# A helical minibinder on an alpha-2-macroglobulin MG10 domain

The binder covers a stretch of β-strands and adjoining loops, with exposed aromatic side chains bordered by polar and positively charged ones. This surface belongs to a bacterial alpha-2-macroglobulin MG10 domain-containing protein from Hymenobacter, and the 64-residue minibinder lays its first and third helices against it. Nothing here was measured: the structures and the effects on binding are all computed predictions.

Target sequence: MQLQRQLFRERRTAAGPVLEPLTPAKPLRVGEVLVVRLTLRTDRTLEYVHLKDQRAAGLELISQVSGYRYQGGLGYYESPRDAATNFFMGELPKGTHVFEYRLRAAQSGDFSGGLSQIQCLYASEFTSHSAGQRLQIGSN

Starting binder: NRRLREFQRDMREALKELLEQLEAKGFDPRYLRLMRRAIRSGDVKYMFKVMDKVMAAVAEEEAQ

Computed backbone of the complex, before any changes:
């Protein structure tokens, strides 16, 4: 089982929102919207799954209400909390699944990016993506 | 097992939040009672089953 986390700056354009990868030359700045993309790949169907994505301390929730989602044939419950966003799914089919959510850059600094974890009730498998990862947020 | 306890805690908190939202909306008390029972049990499998049932009921109501 593989878990990947990608971070994008979201910019508004006349044609709608556009996602830009973050680079050292163009770090995220206070006030900007960050899109977190979690890509999960499994070679087997899993049951009773908990995905938890911890966030850097300089990031905050925008306007998030817990709720269920149906996307790509997958039903899951998304539960955003102060320090992490949780995803719960009763069944995770074999294949590739993408979860996206938004945060706002609230404080400038150099932060630890937090840990992304996945676990199943009856399987001890879990993957961490973010160990040793840093996030730089510039002033505006 | 620490992983299981964290799983139970985080899921219990998620169900509590959903319960509060549904109570505020005046949702069907039968589902509210099911959620309270699942939360008290702490049984992750049972909590998943109740969450799925409640979510299906919420989706049905919104379609009307």
């Amino acid at each position: 089982m593989q878990l990947q986390r990608q971070l994008f700056r979201e910019r508004r354009t006349a044609a709608g929102p556009v996602l830009e990868p973050l680079t050292p030359a163009k770090p995220l700045r206070v006030g900007e919207v960050l899109v977190v993309r979690l890509t999960l790949r499994t070679d087997r169907t899993l049951e009773y799954v908990h995905l938890k994505d911890q966030r850097a301390a300089g990031l905050e929730l925008i306007s998030q209400v817990s709720g269920y989602r149906y996307q790509g044939g997958l039903g899951y419950y998304e539960s955003p909390r102060d320090a992490a966003t949780n995803f719960f799914m009763g069944e995770l089919p074999k294949g590739t699944h993408v979860f996206e959510y938004r945060l706002r850059a609230a404080q400038s600094g150099d932060f630890s990016g937090g840990l992304s974890q996945i676990q199943c009730l009856y399987a001890s498998e879990f993957t961490s993506h973010s160990a040793g990862q840093r996030l730089q947020i510039g002033s505006n | 097992n620490r992983r299981l306890r964290e799983f139970q805690r985080d899921m219990r908190e998620a169900l509590k939040e959903l319960l509060e939202q549904l109570e505020a909306k005046g949702f069907d008390p039968r589902y509210l009672r099911l959620m309270r029972r699942a939360i008290r049990s702490g049984d992750v499998k049972y909590m998943f089953k109740v969450m799925d049932k409640v979510m299906a009921a919420v989706a049905e109501e919104e379609a009307q």

On binder helix 1, Phe7 lies among target Tyr48, His50, Phe88, Gln119 and Leu121, while binder Met11, Ala14 and Leu18 continue across target Phe88 and Tyr77. Alongside them, binder Asp10 pairs with target Lys52, and binder Glu13 and Glu17 with target Arg81. Helix 3 runs from target Leu121 and Tyr48 to Tyr77 and Tyr68. This design is the first lead, and each candidate is made from the current lead and compared with it. Substitutions always refer to the binder.

## The hydrophobic faces of the helices

Phe7Trp/Glu17Leu/Ala59Ile is expected to weaken binding greatly. The binder cannot be placed reliably, so there are no new contacts to read. Tryptophan may crowd the site that Phe7 occupies, and leucine cannot reproduce the bonds from Glu17 to target Ser66 and Arg81, but the effects cannot be separated.

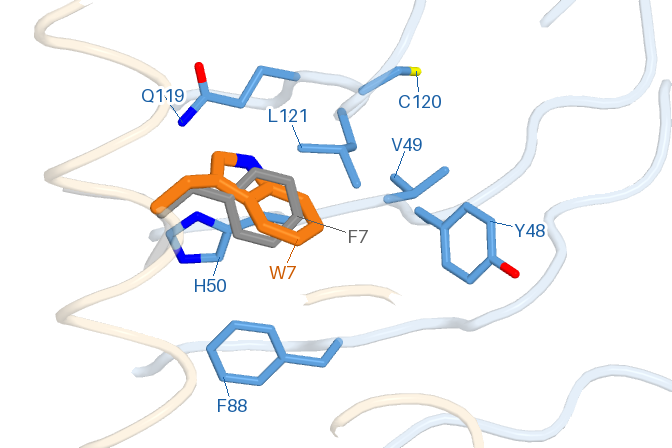
Phe7Trp, with the old side chain in gray, the new one in orange, and target residues including Tyr48, His50, Phe88 and Leu121 in blue. Throughout, dashed lines are the polar contacts of just the one model drawn; the discussion ignores those that don't recur across predictions.

The model says Val44Asp weakens the interface with the target. Aspartate still lies against target Leu121, as valine does, and nearby contacts along helix 3 shuffle. The likely cost is that a carboxylate gives up some water beside a leucine, which offers no polar partner in return.

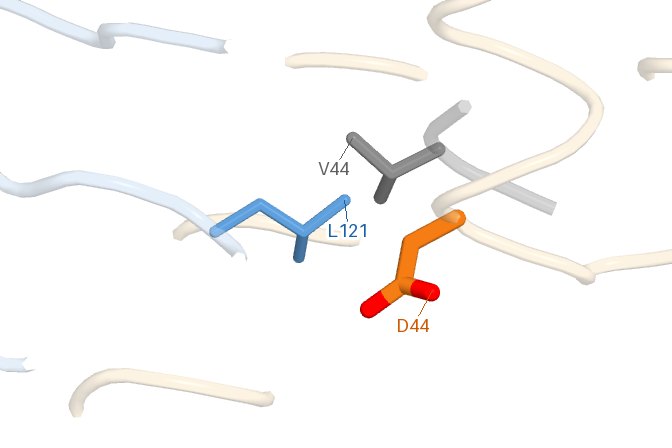
Val44Asp beside target Leu121.

After Met11Leu, the binder is predicted to show about the same affinity as the current lead. Either side chain rests against target Phe88, so these similarly sized hydrophobic residues seem interchangeable here. The substitution is not kept.

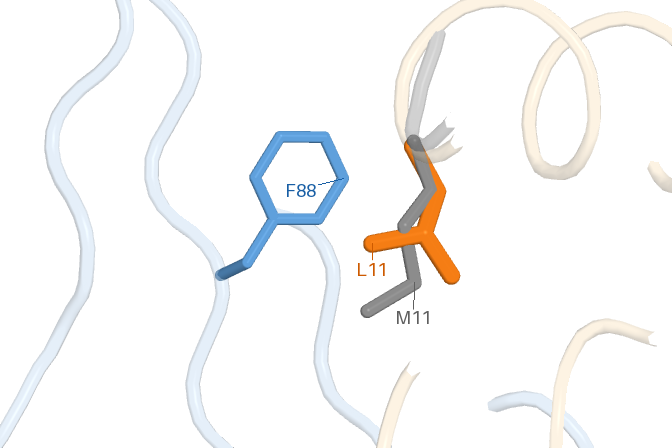
Met11Leu beside target Phe88.

Leu18Ala/Met51His/Glu62Asp is computed to make the binder neither more nor less potent at binding. Ala18 and His51 both keep contact with target Tyr77 and reach target Tyr68. The histidine hydrogen-bonds to Tyr68 and the alanine backbone to Tyr77, while position 62 stays out of steady contact. Elsewhere, binder Phe7 loses target Phe88 and binder Met55 loses target Tyr77. Gains and losses may cancel, and the lead is unchanged.

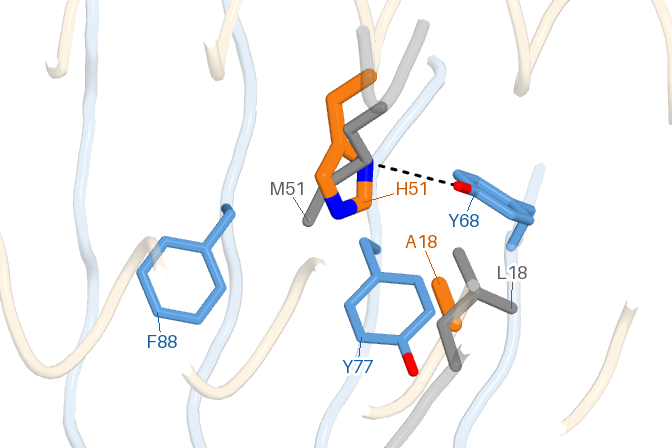
Met51His and Leu18Ala with target Tyr68, Tyr77 and Phe88.

## The edge around target Arg81

The modeled complex suggests that Glu13Asp does not appreciably change binding. The shorter acid gives up the salt bridge to target Arg81 and only grazes it. That bridge therefore looks dispensable, perhaps because binder Glu17 pairs with the same arginine, though a new contact between binder Met51 and target Phe88 could also compensate. The lead keeps Glu13.

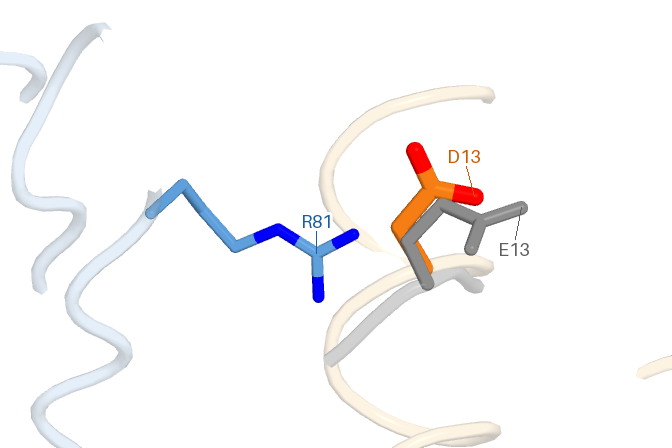
Glu13Asp beside target Arg81.

Glu13Leu/Glu17Arg/Gln21Lys is expected to weaken binding. Now neither position 13 nor 17 forms a salt bridge with target Arg81. Leu13 merely leans on it, Arg17 skims target Gln64, Ser66 and Pro80, and Lys21 is as peripheral as the glutamine it replaces. Binder Ala14 also loses target Tyr77. Removing acids and adding positive charge near an arginine is a plausible cause, although no single substitution is isolated.

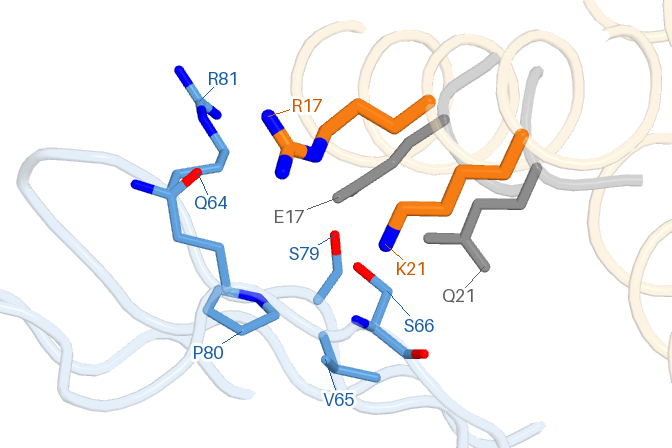
Glu17Arg and Gln21Lys with target residues including Gln64, Ser66, Pro80 and Arg81.

## The aromatic center and the helix ends

The model says Phe48Trp weakens the interface. Tryptophan meets the same target residues as phenylalanine, namely Tyr48, Phe88, Met89 and Gly90, so the contacts do not explain the loss. The larger ring may simply fit less comfortably.

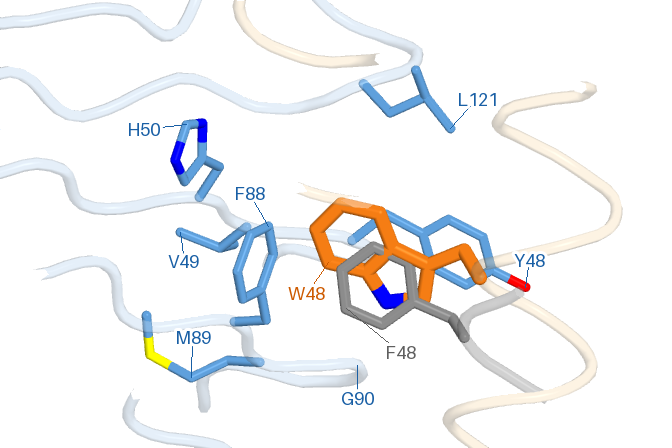
Phe48Trp among target residues including Tyr48, Phe88, Met89 and Gly90.

After Arg3Lys, predicted affinity is on a par with the current lead. Arginine donates a hydrogen bond to the backbone of target Ser124, whereas lysine only brushes target Gln119. A bond at the end of the helix may be worth little when water competes for it. Arg3 stays.

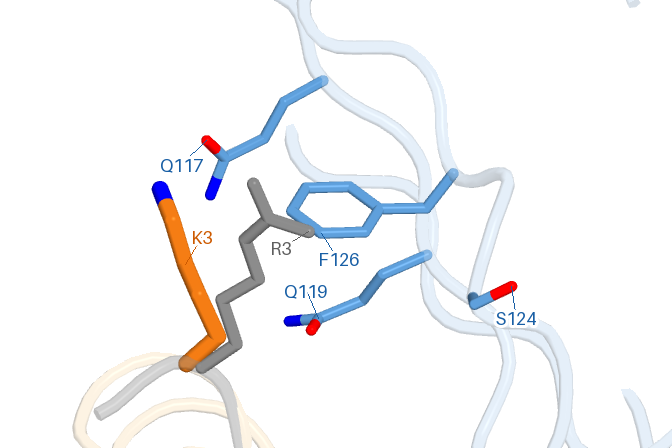
Arg3Lys with target Gln117, Gln119, Ser124 and Phe126.

Ala14Asn renders the binder less potent at binding in the prediction. Both residues sit against target Tyr77 and Phe88, and no contact is lost. My reading is that this spot suits a methyl group better than a larger amide with no hydrogen-bonding partner on the target.

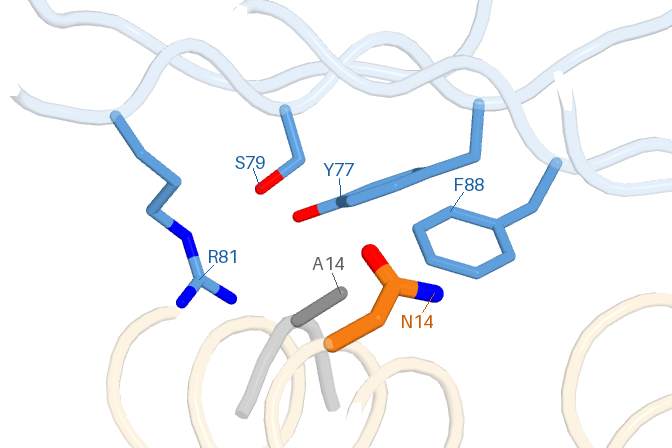
Ala14Asn with target Tyr77, Ser79, Arg81 and Phe88.

The modeled complex suggests that Ala59Asp leaves binding essentially unchanged. Neither residue holds a steady contact with the target, which probably explains why a charge is tolerated near this end of helix 3. It is not carried forward.

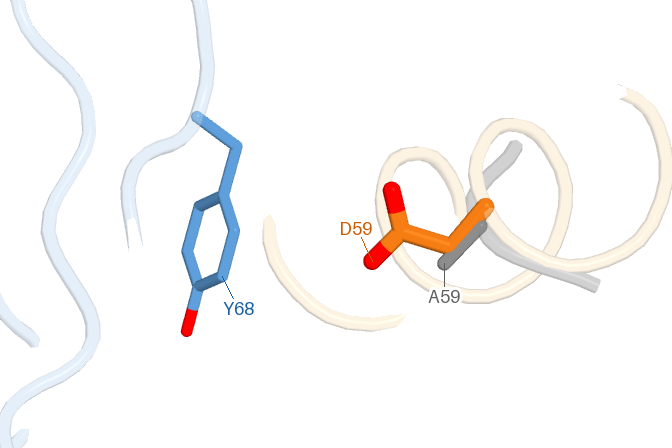
Ala59Asp with target Tyr68.

## Around target His50 and Gln119

Asp10Tyr/Glu17Ser/Lys45Phe is expected to weaken binding severely, and no trustworthy arrangement of the complex emerges. In the lead, Asp10 touches target His50 and pairs with Lys52, Glu17 pairs with target Arg81, and Lys45 lies along target Tyr48. Removing both acids may be the trouble, but that is inferred from the old contacts alone.

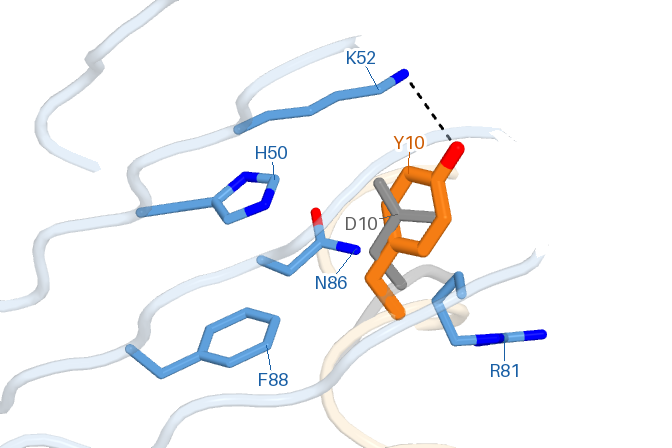
Asp10Tyr with target His50, Lys52, Arg81, Asn86 and Phe88.

The model says Arg3Thr leaves the interface about as strong as before. Like lysine, threonine loses the bond to target Ser124 and only just reaches target Gln119. Binder Phe7 also slips off target Leu121. The Ser124 bond again appears optional, and the starting design remains the lead.

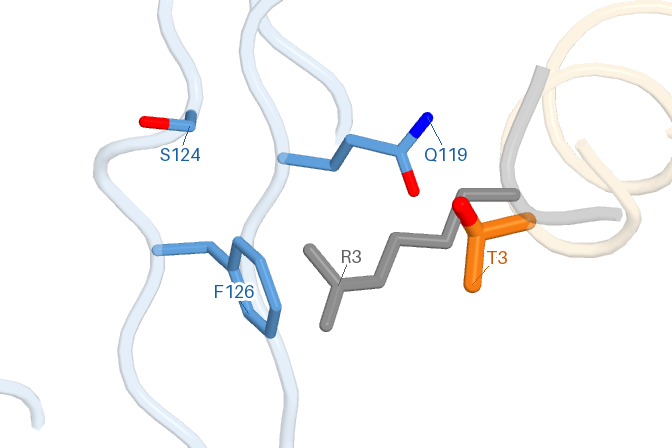
Arg3Thr with target Gln119, Ser124 and Phe126.

After Phe7Leu/Lys45Glu/Phe48Leu, the binder is predicted to lose affinity. Leu7 keeps target His50 and Gln119 but loses Tyr48, Phe88 and Leu121. Leu48 keeps target Tyr48 and finds Leu121, but leaves Phe88, Met89 and Gly90. Glu45 moves from target Tyr48 to Leu121 and Tyr122, hydrogen-bonding to the latter. The leucines probably cover this aromatic surface less well than the rings do, although the charge reversal may contribute too.

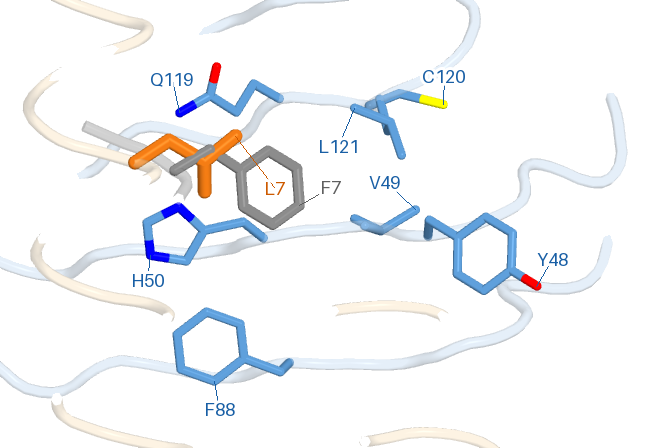
Phe7Leu among target residues including Tyr48, His50, Phe88, Gln119 and Leu121.

## From target Tyr77 to Phe88 and Lys52

Leu18Trp/Lys49Glu/Met51Leu is computed to render the binder more potent at binding, and this candidate becomes the current lead. Trp18 and Leu51 both lie against target Tyr77, as their predecessors do, and Glu49 gives up a glancing contact with target Tyr48. Binder Met55 shifts from target Tyr77 to Gly75 and Tyr76. A broad indole with a leucine nearby may enclose Tyr77 better, but the gain belongs to the three substitutions together.

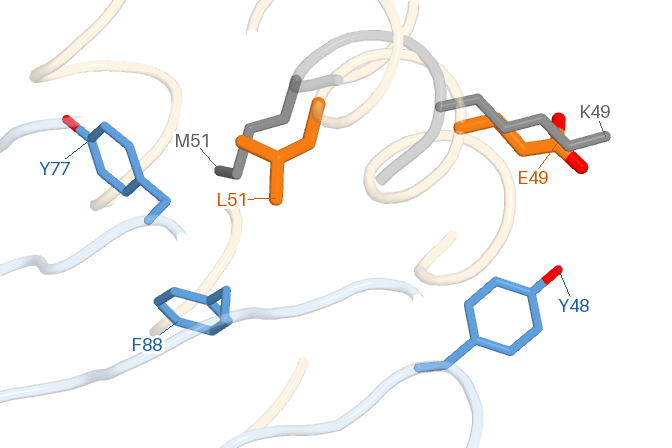
Met51Leu and Lys49Glu with target Tyr48, Tyr77 and Phe88.

The modeled complex suggests that Asp10Tyr/Glu17Asp/Val58Ile greatly loosens binding relative to the new lead, so none of it is kept. Tyr10 touches target His50, Lys52 and Asn86, replacing the Lys52 salt bridge with a hydrogen bond. Position 17 trades a hydrogen bond to target Ser66 for a salt bridge to Arg81, which Glu17 does not make in this lead. Ile58 loses a faint contact with target Tyr68, and binder Met55 leaves target Gly75. These changes hardly account for so large a drop, though a bulky neutral residue at position 10 is a reasonable suspect.

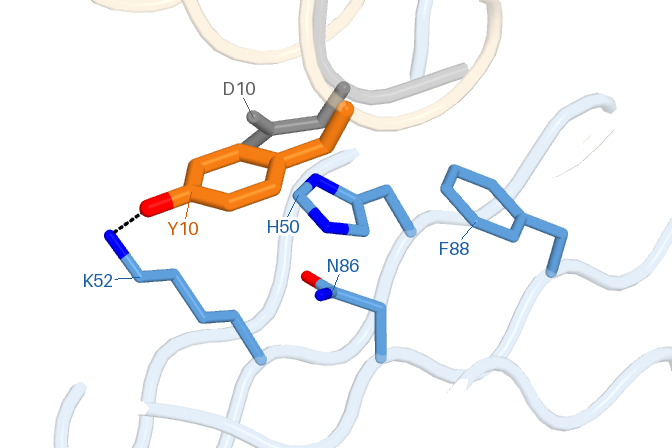
Asp10Tyr with target His50, Lys52, Asn86 and Phe88.

Met11Val is expected to improve binding and joins the lead. Valine still touches target Phe88, but its neighbors rearrange: binder Phe7 trades target Phe88 for Cys120, binder Asp10 reaches Phe88, and binder Glu17 settles against target Ser66. Target Lys52 loses both its salt bridge with binder Asp10 and an unfavorable closeness to binder Arg9. Since leucine makes little difference here, albeit in the starting design, the smaller size of valine may be what lets the helix seat better.

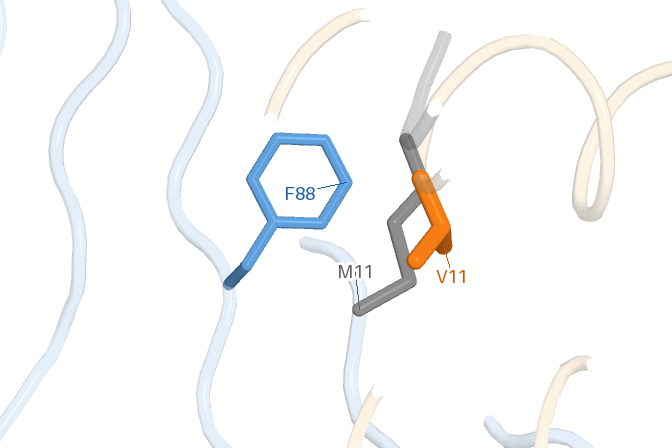
Met11Val beside target Phe88.

The model says Asp10Glu strengthens the interface, and it too is kept. Glutamate retains the contacts with target His50 and Phe88 and restores the salt bridge to target Lys52. Its extra methylene probably supplies the reach that aspartate lacks once valine occupies position 11.

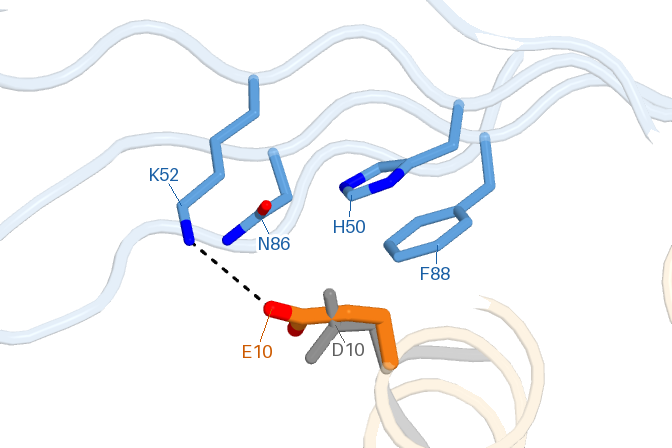
Asp10Glu with target His50, Lys52, Asn86 and Phe88.

## The whole interface

The best design carries Asp10Glu/Met11Val/Leu18Trp/Lys49Glu/Met51Leu. It is predicted to bind far better than the starting design, and its interface is modeled with confidence.

Final binder: NRRLREFQREVREALKEWLEQLEAKGFDPRYLRLMRRAIRSGDVKYMFEVLDKVMAAVAEEEAQ

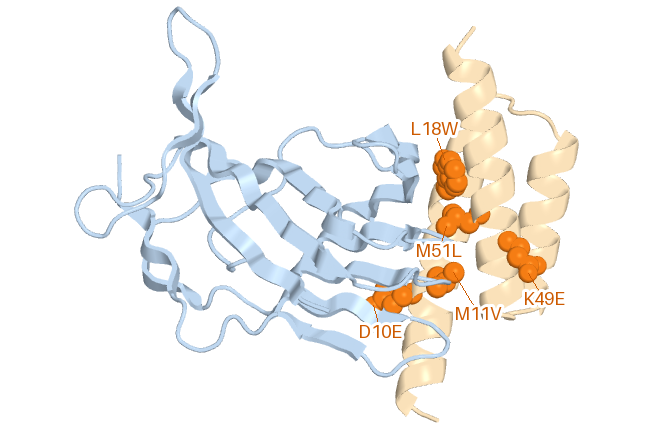
The final complex, with the target in pale blue, the binder in pale orange, and side chains that differ from the start as orange spheres.

The predictions favor a closely fitted hydrophobic face over the target's aromatic residues. Binder Phe7 covers target His50, Gln119, Cys120 and Leu121, and binder Phe48 covers target Tyr48, Val49, Phe88 and Met89. Candidates with tryptophan or leucine at either position fare worse, though only Phe48Trp is tested alone. Over target Phe88, small nonpolar residues are preferred, with valine at binder position 11 and alanine at 14. Target Tyr77 accepts more bulk, with binder Trp18 and Leu51 favored as part of a set that includes Glu49.

Along the edge, the predictions favor acids that reach the target's positive charges: glutamate at binder position 10 for target Lys52, and probably glutamate at 17 for target Arg81 and Ser66. Every candidate that replaces Glu17 does worse, but always with other substitutions present. Binder positions 3, 13 and 59 tolerate the single changes tried. The things to avoid are a charge at position 44 against target Leu121, a larger polar residue at 14, extra bulk at 48 and, less certainly, tyrosine at 10 or positive charge facing target Arg81.